# Mutating a minibinder against a phage gp6-like head-tail connector protein

The target is a phage gp6-like head-tail connector protein.

Target sequence: MATTADQVLSDIKSYLHITWQDENTDKNLTGFINRGMARLQKTAGASLDFTVEDLPRELLFDYVRYANSQALEMFEKNFESELVSLHIEYQANSVDNSGGETTP

Starting binder sequence: SLMIRRAKRTIRRKARLTKIYIAILLAAGSKHKKEIREALRLIKEIQKGANDPKASYEDLEALYARLMKIMTVLYYIQ

The two are predicted to dock like this:
Amino acid sequence: MATTADQVLSDIKSYLHITWQDENTDKNLTGFINRGMARLQKTAGASLDFTVEDLPRELLFDYVRYANSQALEMFEKNFESELVSLHIEYQANSVDNSGGETTP
Amino acid sequence: SLMIRRAKRTIRRKARLTKIYIAILLAAGSKHKKEIREALRLIKEIQKGANDPKASYEDLEALYARLMKIMTVLYYIQ
Repeated sequence: MATTADQVLSDIKSYLHITWQDENTDKNLTGFINRGMARLQKTAGASLDFTVEDLPRELLFDYVRYANSQALEMFEKNFESELVSLHIEYQANSVDNSGGETTP
Repeated sequence: SLMIRRAKRTIRRKARLTKIYIAILLAAGSKHKKEIREALRLIKEIQKGANDPKASYEDLEALYARLMKIMTVLYYIQ
């Protein structure tokens, strides 16, 4: 099952130190979350689980932090090696996990 | 210590996954033989060091950082 933005929104707000309720903030962050998940899954070539404490979630949280600060160009630069590591891990694991025919 | 052994095991696993990825690149027809040869050399050093109780984690981490620099180049020039 695919991760939805509402499954991570509360934790992302905590990561960004947002302690109040605001519908416009939630809508903006949801947009960033959806774009971040799409971007990271494109790199991996697979569906990712962003609810697990692992690299996909770490990258998503920082993607949203950079997007929220209007610095998204710097995300790609600052996390280049982590993005490549994400790609390598998911391509290699697909092959290693019994033939590489399964699309996560 | 237990933390160091787990960290060495993690680097060993990452090196193994990188070797599988290089096999994928070769099967796809990659012609970047110099970069691939150096990456495979680093993988062998990492695997050897990960099994050596005297090898420091800092040395293994430095080797892995060098490996990922090459893999980042390979990723973009495909």

Every structure and every effect on binding described here is computed, not measured.

## Ala23 to Gln

Should the binder carry Ala23 to Gln, its affinity for the target is predicted to rise. Position 23 lies in the binder's first helix, and neither alanine nor glutamine makes a lasting contact with the target, so the contacts do not explain the gain. This mutant becomes the current lead.

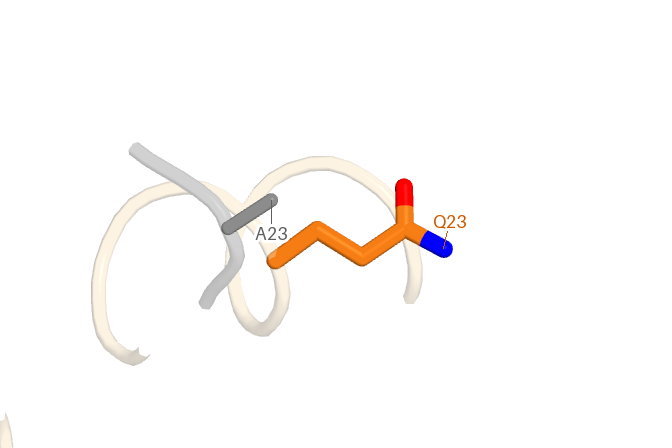
Binder Ala23 to Gln, with the old side chain gray and the new one orange; target residues, blue in close-ups, are too distant to appear here. Only one of the repeated predictions is pictured each time, with dashes for its possible hydrogen bonds; the discussion ignores those that don't recur across predictions.

## Tyr21 to Met and Tyr64 to Phe

The mutant assessed here combines Tyr21 to Met with Tyr64 to Phe, and its predicted binding is far weaker than the current lead's. In the lead, Tyr21 on helix 1 hydrogen-bonds to target His87 and rests against His87, Ile88 and Gln91. Binder Tyr64, on helix 3, hydrogen-bonds to target Ser85.

The mutant cannot be placed reliably on the target. Both mutations remove a hydroxyl group, so lost hydrogen bonds are a plausible cause, although their separate costs are unknown.

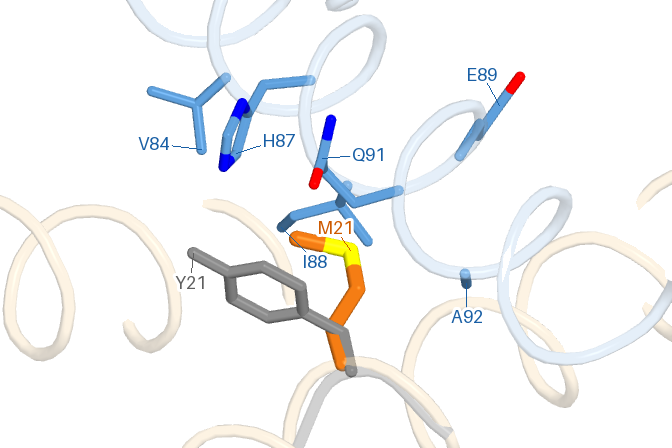
Binder Tyr21 to Met, overlaid on the lead's pose near target His87, Ile88 and Gln91.

## Lys14 to Tyr and Thr72 to His

For this binder, Lys14 to Tyr together with Thr72 to His is predicted to hinder binding severely. The lead's Lys14, on helix 1, only grazes target Glu89, while its Thr72, on helix 3, sits against target Glu80 and Val84. No dependable structure emerges for the mutant complex. Removing a positive charge near a glutamate could hurt, as could fitting a ring where a small threonine sits.

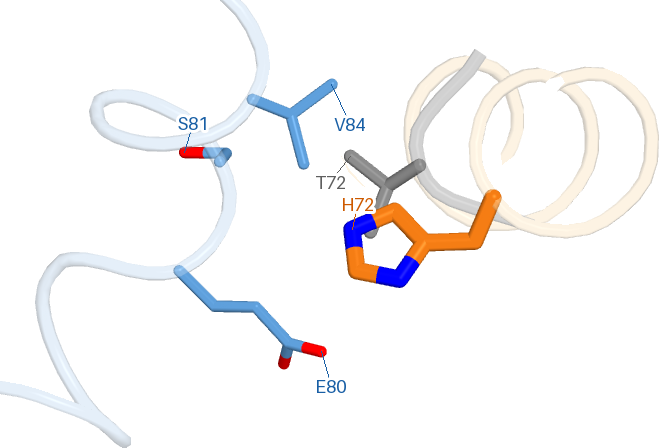
Binder Thr72 to His, with target Glu80, Ser81 and Val84.

## Lys14 to Tyr and Ile20 to Phe

When Lys14 to Tyr and Ile20 to Phe are introduced into the current lead, modelled binding declines sharply. Binder Ile20, on helix 1, nestles against target Ala92, Val95 and Asp96, and binder Lys14 brushes target Glu89. A phenyl ring may be too bulky for position 20, but the mutant's placement is uncertain. Because Lys14 to Tyr also appears in the previous mutant, it remains a suspect too.

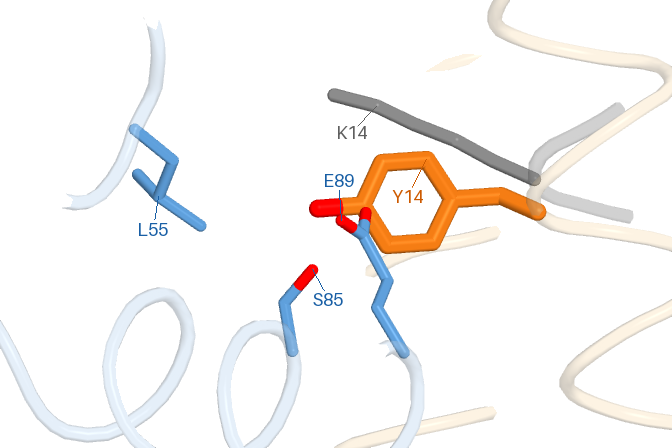
Binder Lys14 to Tyr, superimposed on the lead's pose beside target Leu55, Ser85 and Glu89.

## Leu17 to Gly and Met68 to Arg

The mutant with Leu17 to Gly and Met68 to Arg is expected to bind far less tightly than the current lead. Binder Leu17, on helix 1, covers target Ala92 and Asn93, and binder Met68, on helix 3, touches target Ser85.

With no trustworthy pose for the mutant, we can reason only from chemistry. Glycine removes the side chain and tends to destabilize a helix, while arginine brings a charge that is costly to bury. Either could be responsible.

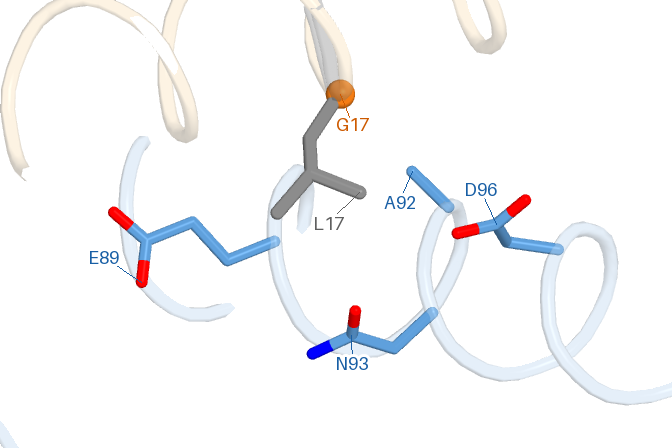
Binder Leu17 to Gly, overlaid on the lead's pose with target Glu89, Ala92, Asn93 and Asp96.

## Ile20 to Gln and Met68 to Gln

Should the binder carry Ile20 to Gln and Met68 to Gln, its computed affinity falls. Where Ile20 meets target Ala92, Val95 and Asp96, Gln20 only just reaches Ala92. Binder Gln68 replaces methionine's packing against target Ser85 with a hydrogen bond.

Elsewhere, binder Arg13 gains a salt bridge to target Asp54 and binder Thr72 a hydrogen bond to target Ser81, while binder Tyr21 loses its hydrogen bond to target His87. The new polar contacts apparently do not repay the losses, perhaps because polar groups must give up water before they can pair.

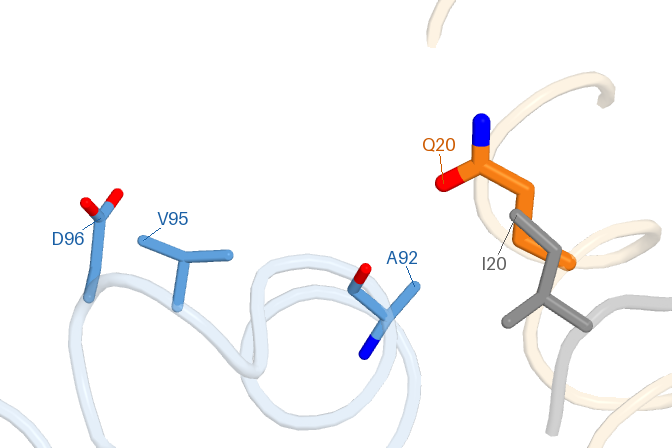
Binder Ile20 to Gln, with target Ala92, Val95 and Asp96.

## Leu17 to Asp

Here the mutation is Leu17 to Asp, and predicted binding is much weaker than that of the current lead. Leucine lies against target Ala92 and Asn93, whereas the aspartate mutant has no well-defined binding mode. A likely explanation is that aspartate gives up hydrophobic surface and puts a negative charge near target Glu89 and Asp96. Lost packing would also fit the earlier glycine mutant.

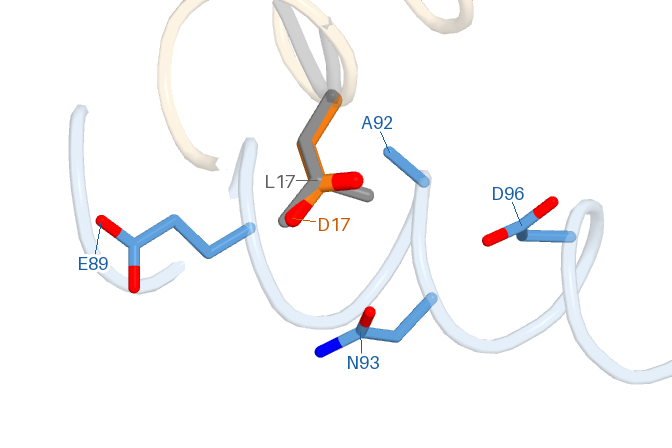
Binder Leu17 to Asp, placed on the lead's pose among target Glu89, Ala92, Asn93 and Asp96.

## Ile20 to Tyr

For this binder, Ile20 to Tyr greatly hinders predicted binding. Isoleucine fits against target Ala92, Val95 and Asp96, but with tyrosine the complex cannot be modelled with confidence. This mutation stands alone, so it gives clearer support than the phenylalanine mutant to the idea that a large ring fits poorly here.

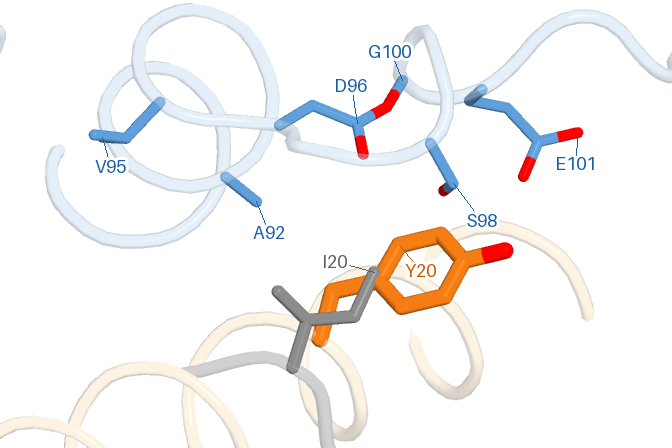
Binder Ile20 to Tyr, with target residues including Ala92, Val95, Asp96 and Ser98.

## Met71 to His and Tyr76 to Ala

When Met71 to His and Tyr76 to Ala enter the current lead, computed binding drops steeply. Both lie on binder helix 3, where Met71 contacts target Ile88 and Tyr76 leans on target Glu80. The mutant's pose is unresolved. Histidine is a more polar partner for isoleucine, and alanine has little of tyrosine's reach, so either contact may suffer.

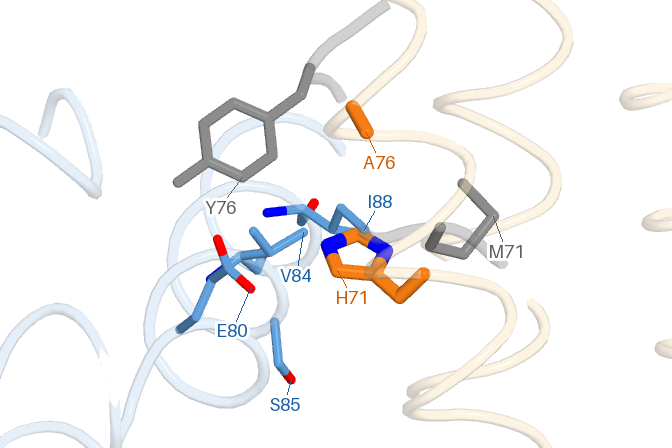
Binder Met71 to His and Tyr76 to Ala, overlaid on the lead's pose with target Glu80, Val84, Ser85 and Ile88.

## Ile20 to His

The Ile20 to His mutant is expected to bind less tightly than the current lead. Histidine keeps the contact with target Asp96 but loses those with Ala92 and Val95. These are the two nonpolar partners, which suggests that hydrophobic packing is what matters at binder position 20.

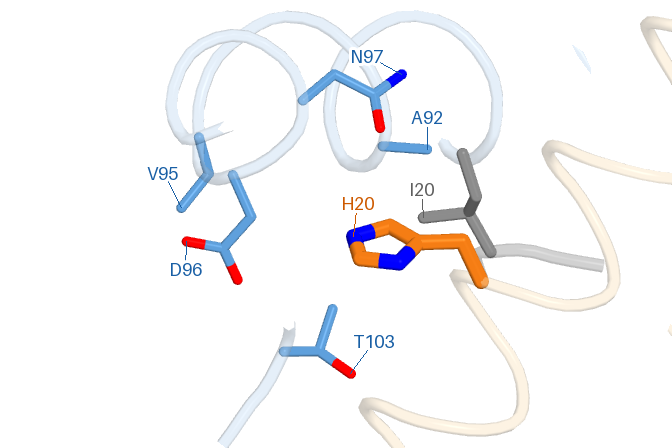
Binder Ile20 to His, with target residues including Ala92, Val95 and Asp96.

## Arg16 to Lys

Should the binder carry Arg16 to Lys, its predicted affinity holds roughly steady. Arg16, on helix 1, forms a salt bridge with target Asp96, whereas lysine hydrogen-bonds to the backbone of target Ser98. The positive charge is preserved, and one polar contact seems to stand in for the other. With no clear gain, the lead keeps arginine.

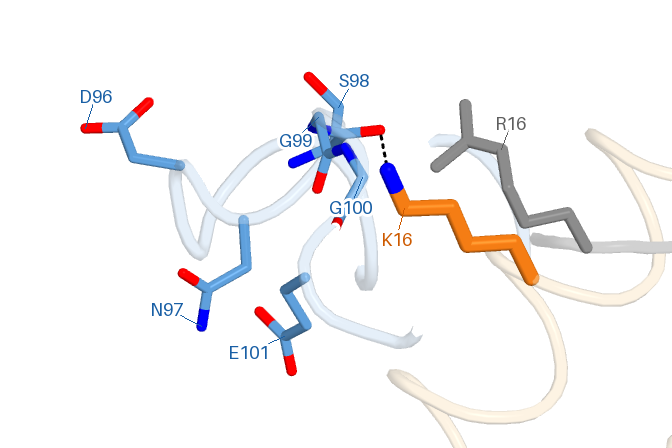
Binder Arg16 to Lys, beside the target stretch from Asp96 to Glu101.

## Tyr21 to Arg

In the Tyr21 to Arg mutant, modelled binding is far weaker than in the current lead. Tyrosine packs against target His87, Ile88 and Gln91 and hydrogen-bonds to His87; the arginine mutant finds no convincing position on the target. Arginine can donate hydrogen bonds, but its flexible, charged side chain is probably a poor substitute for a rigid aromatic ring.

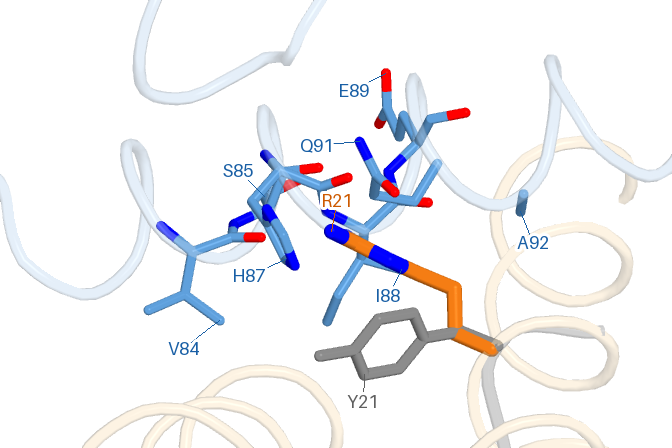
Binder Tyr21 to Arg, superimposed on the lead's pose near target His87, Ile88 and Gln91.

## Leu40 to Ser and Val73 to Phe

For this binder, Leu40 to Ser combined with Val73 to Phe is predicted to help binding. Position 40 is on helix 2 and position 73 on helix 3, and neither engages the target consistently before or after mutation. The contacts offer no explanation, and the credit cannot be divided. Both mutations join Gln23 in the current lead.

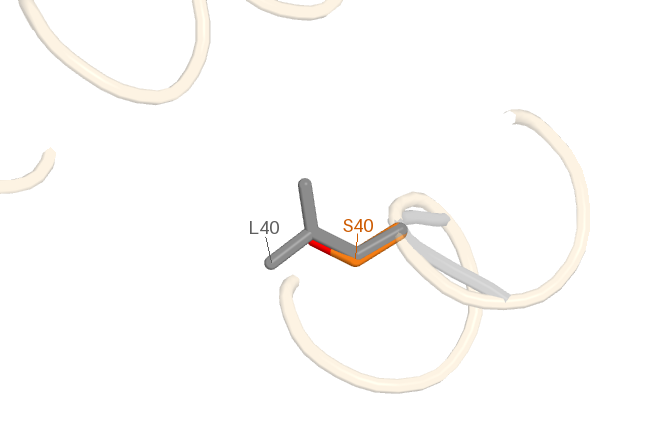
Binder Leu40 to Ser, with the earlier binder overlaid on the mutant's pose and no target residue near enough to draw.

## Ile24 to Val

When Ile24 to Val is introduced into the current lead, predicted binding declines. Ile24, on binder helix 1, reaches target Gln91 and Val95, while valine reaches only Val95. Valine is smaller by one carbon, and that extra reach appears to matter here. The lead retains isoleucine.

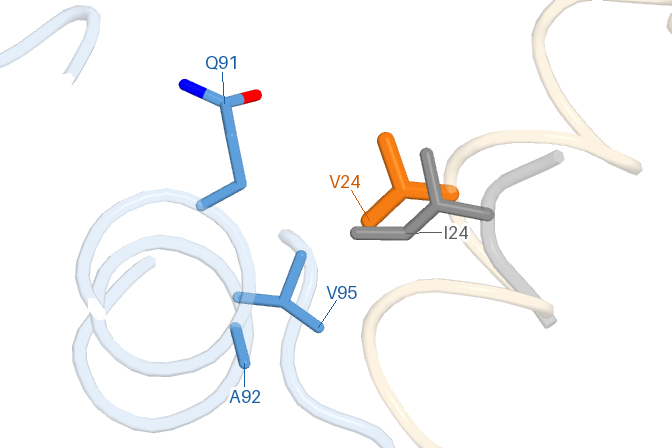
Binder Ile24 to Val, with target Gln91, Ala92 and Val95.

## Ile20 to Val

The Ile20 to Val mutant is expected to bind about as well as the current lead. Valine loses isoleucine's contact with target Asp96 but keeps Ala92 and Val95, the reverse of what histidine does. Taken together, the mutants at binder position 20 suggest that a compact aliphatic side chain against those two nonpolar residues is sufficient. The lead stays unchanged.

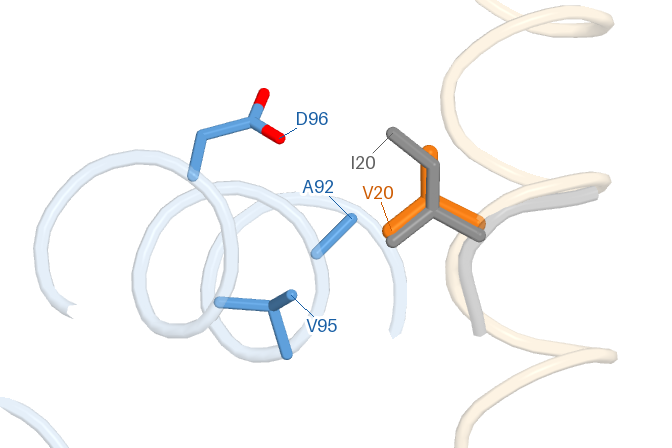
Binder Ile20 to Val, with target Ala92, Val95 and Asp96.

## Tyr21 to Phe and Met68 to Ala

This mutant pairs Tyr21 to Phe with Met68 to Ala, and its computed binding is much weaker than the current lead's. Phenylalanine keeps the ring but lacks the hydroxyl for bonding to target His87. Alanine shortens binder residue 68, which in this lead touches target Val84.

No reliable pose is available. All the substitutions at position 21 are consistent with a need for both ring and hydroxyl, but the accompanying mutation prevents us from isolating the hydroxyl's value.

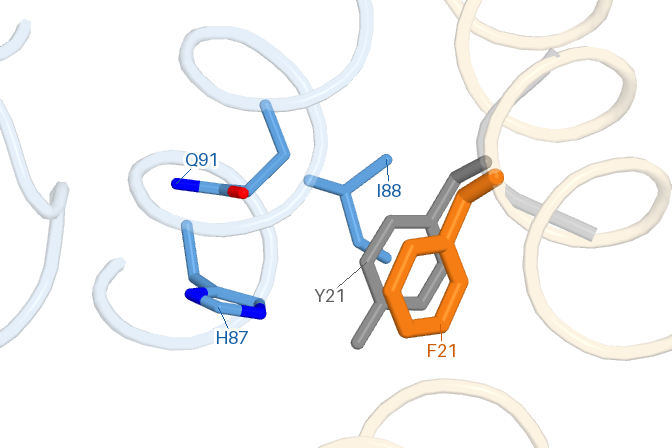
Binder Tyr21 to Phe, overlaid on the lead's pose with target His87, Ile88 and Gln91.

## Leu60 to Ala

Should the binder carry Leu60 to Ala, its predicted affinity rises. Neither side chain at this helix 3 position makes a stable target contact, but the interface changes elsewhere. Binder Arg13 and Lys14 gain salt bridges to target Glu89, and Lys14 also hydrogen-bonds to target Ser85. Meanwhile, binder Met68 loses contact with target Val84, and binder Thr72 with target Glu80 and Val84.

The smaller residue may let the helices settle differently, favoring the charged contacts on helix 1. The mutation is kept.

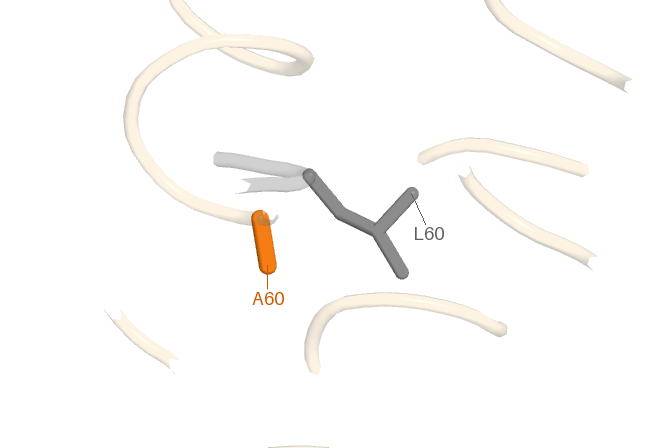
Binder Leu60 to Ala, with no target residue close enough to show.

## Ala23 to Gln, Leu40 to Ser, Leu60 to Ala and Val73 to Phe together

The best design overall carries these four mutations. It is predicted to bind far better than the starting binder, and its interface is modelled with confidence.

Final binder sequence: SLMIRRAKRTIRRKARLTKIYIQILLAAGSKHKKEIREASRLIKEIQKGANDPKASYEDAEALYARLMKIMTFLYYIQ

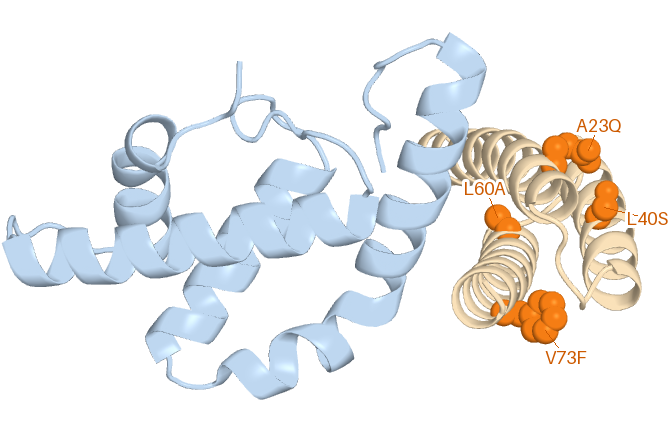
The whole final complex, with the target pale blue, the binder pale orange and the side chains that differ from the start as orange spheres.

## What this target wants from a binder

The predictions favor a binder that lays helices 1 and 3 against the target's helical stretch from Glu80 to Asp96. On binder helix 1, they favor a hydrophobic Leu17 over target Ala92, a compact isoleucine or valine at position 20 against target Ala92 and Val95, and an Ile24 long enough to reach target Gln91 and Val95. Binder position 21 does best as tyrosine, which packs against target His87, Ile88 and Gln91 and hydrogen-bonds to His87.

Positive side chains complement the nearby acids. Binder Arg13 and Lys14 pair with target Glu89, and binder Arg16 with target Asp96, although lysine serves about equally at position 16.

On helix 3, the final model places binder Met68 against target Ser81, Met71 against target Ser85 and Ile88, Tyr75 against target Val84 and His87, and Tyr76 in a hydrogen bond with target Glu80. Just beyond the helix, binder Gln78 hydrogen-bonds to target His87. Keeping these methionines and tyrosines seems prudent, though none is mutated on its own.

The predictions argue against rings or polar side chains at binder position 20, aspartate at 17, replacing Tyr21 and shortening Ile24. They favor preserving this contact surface while exploring positions outside it, where all the retained mutations lie.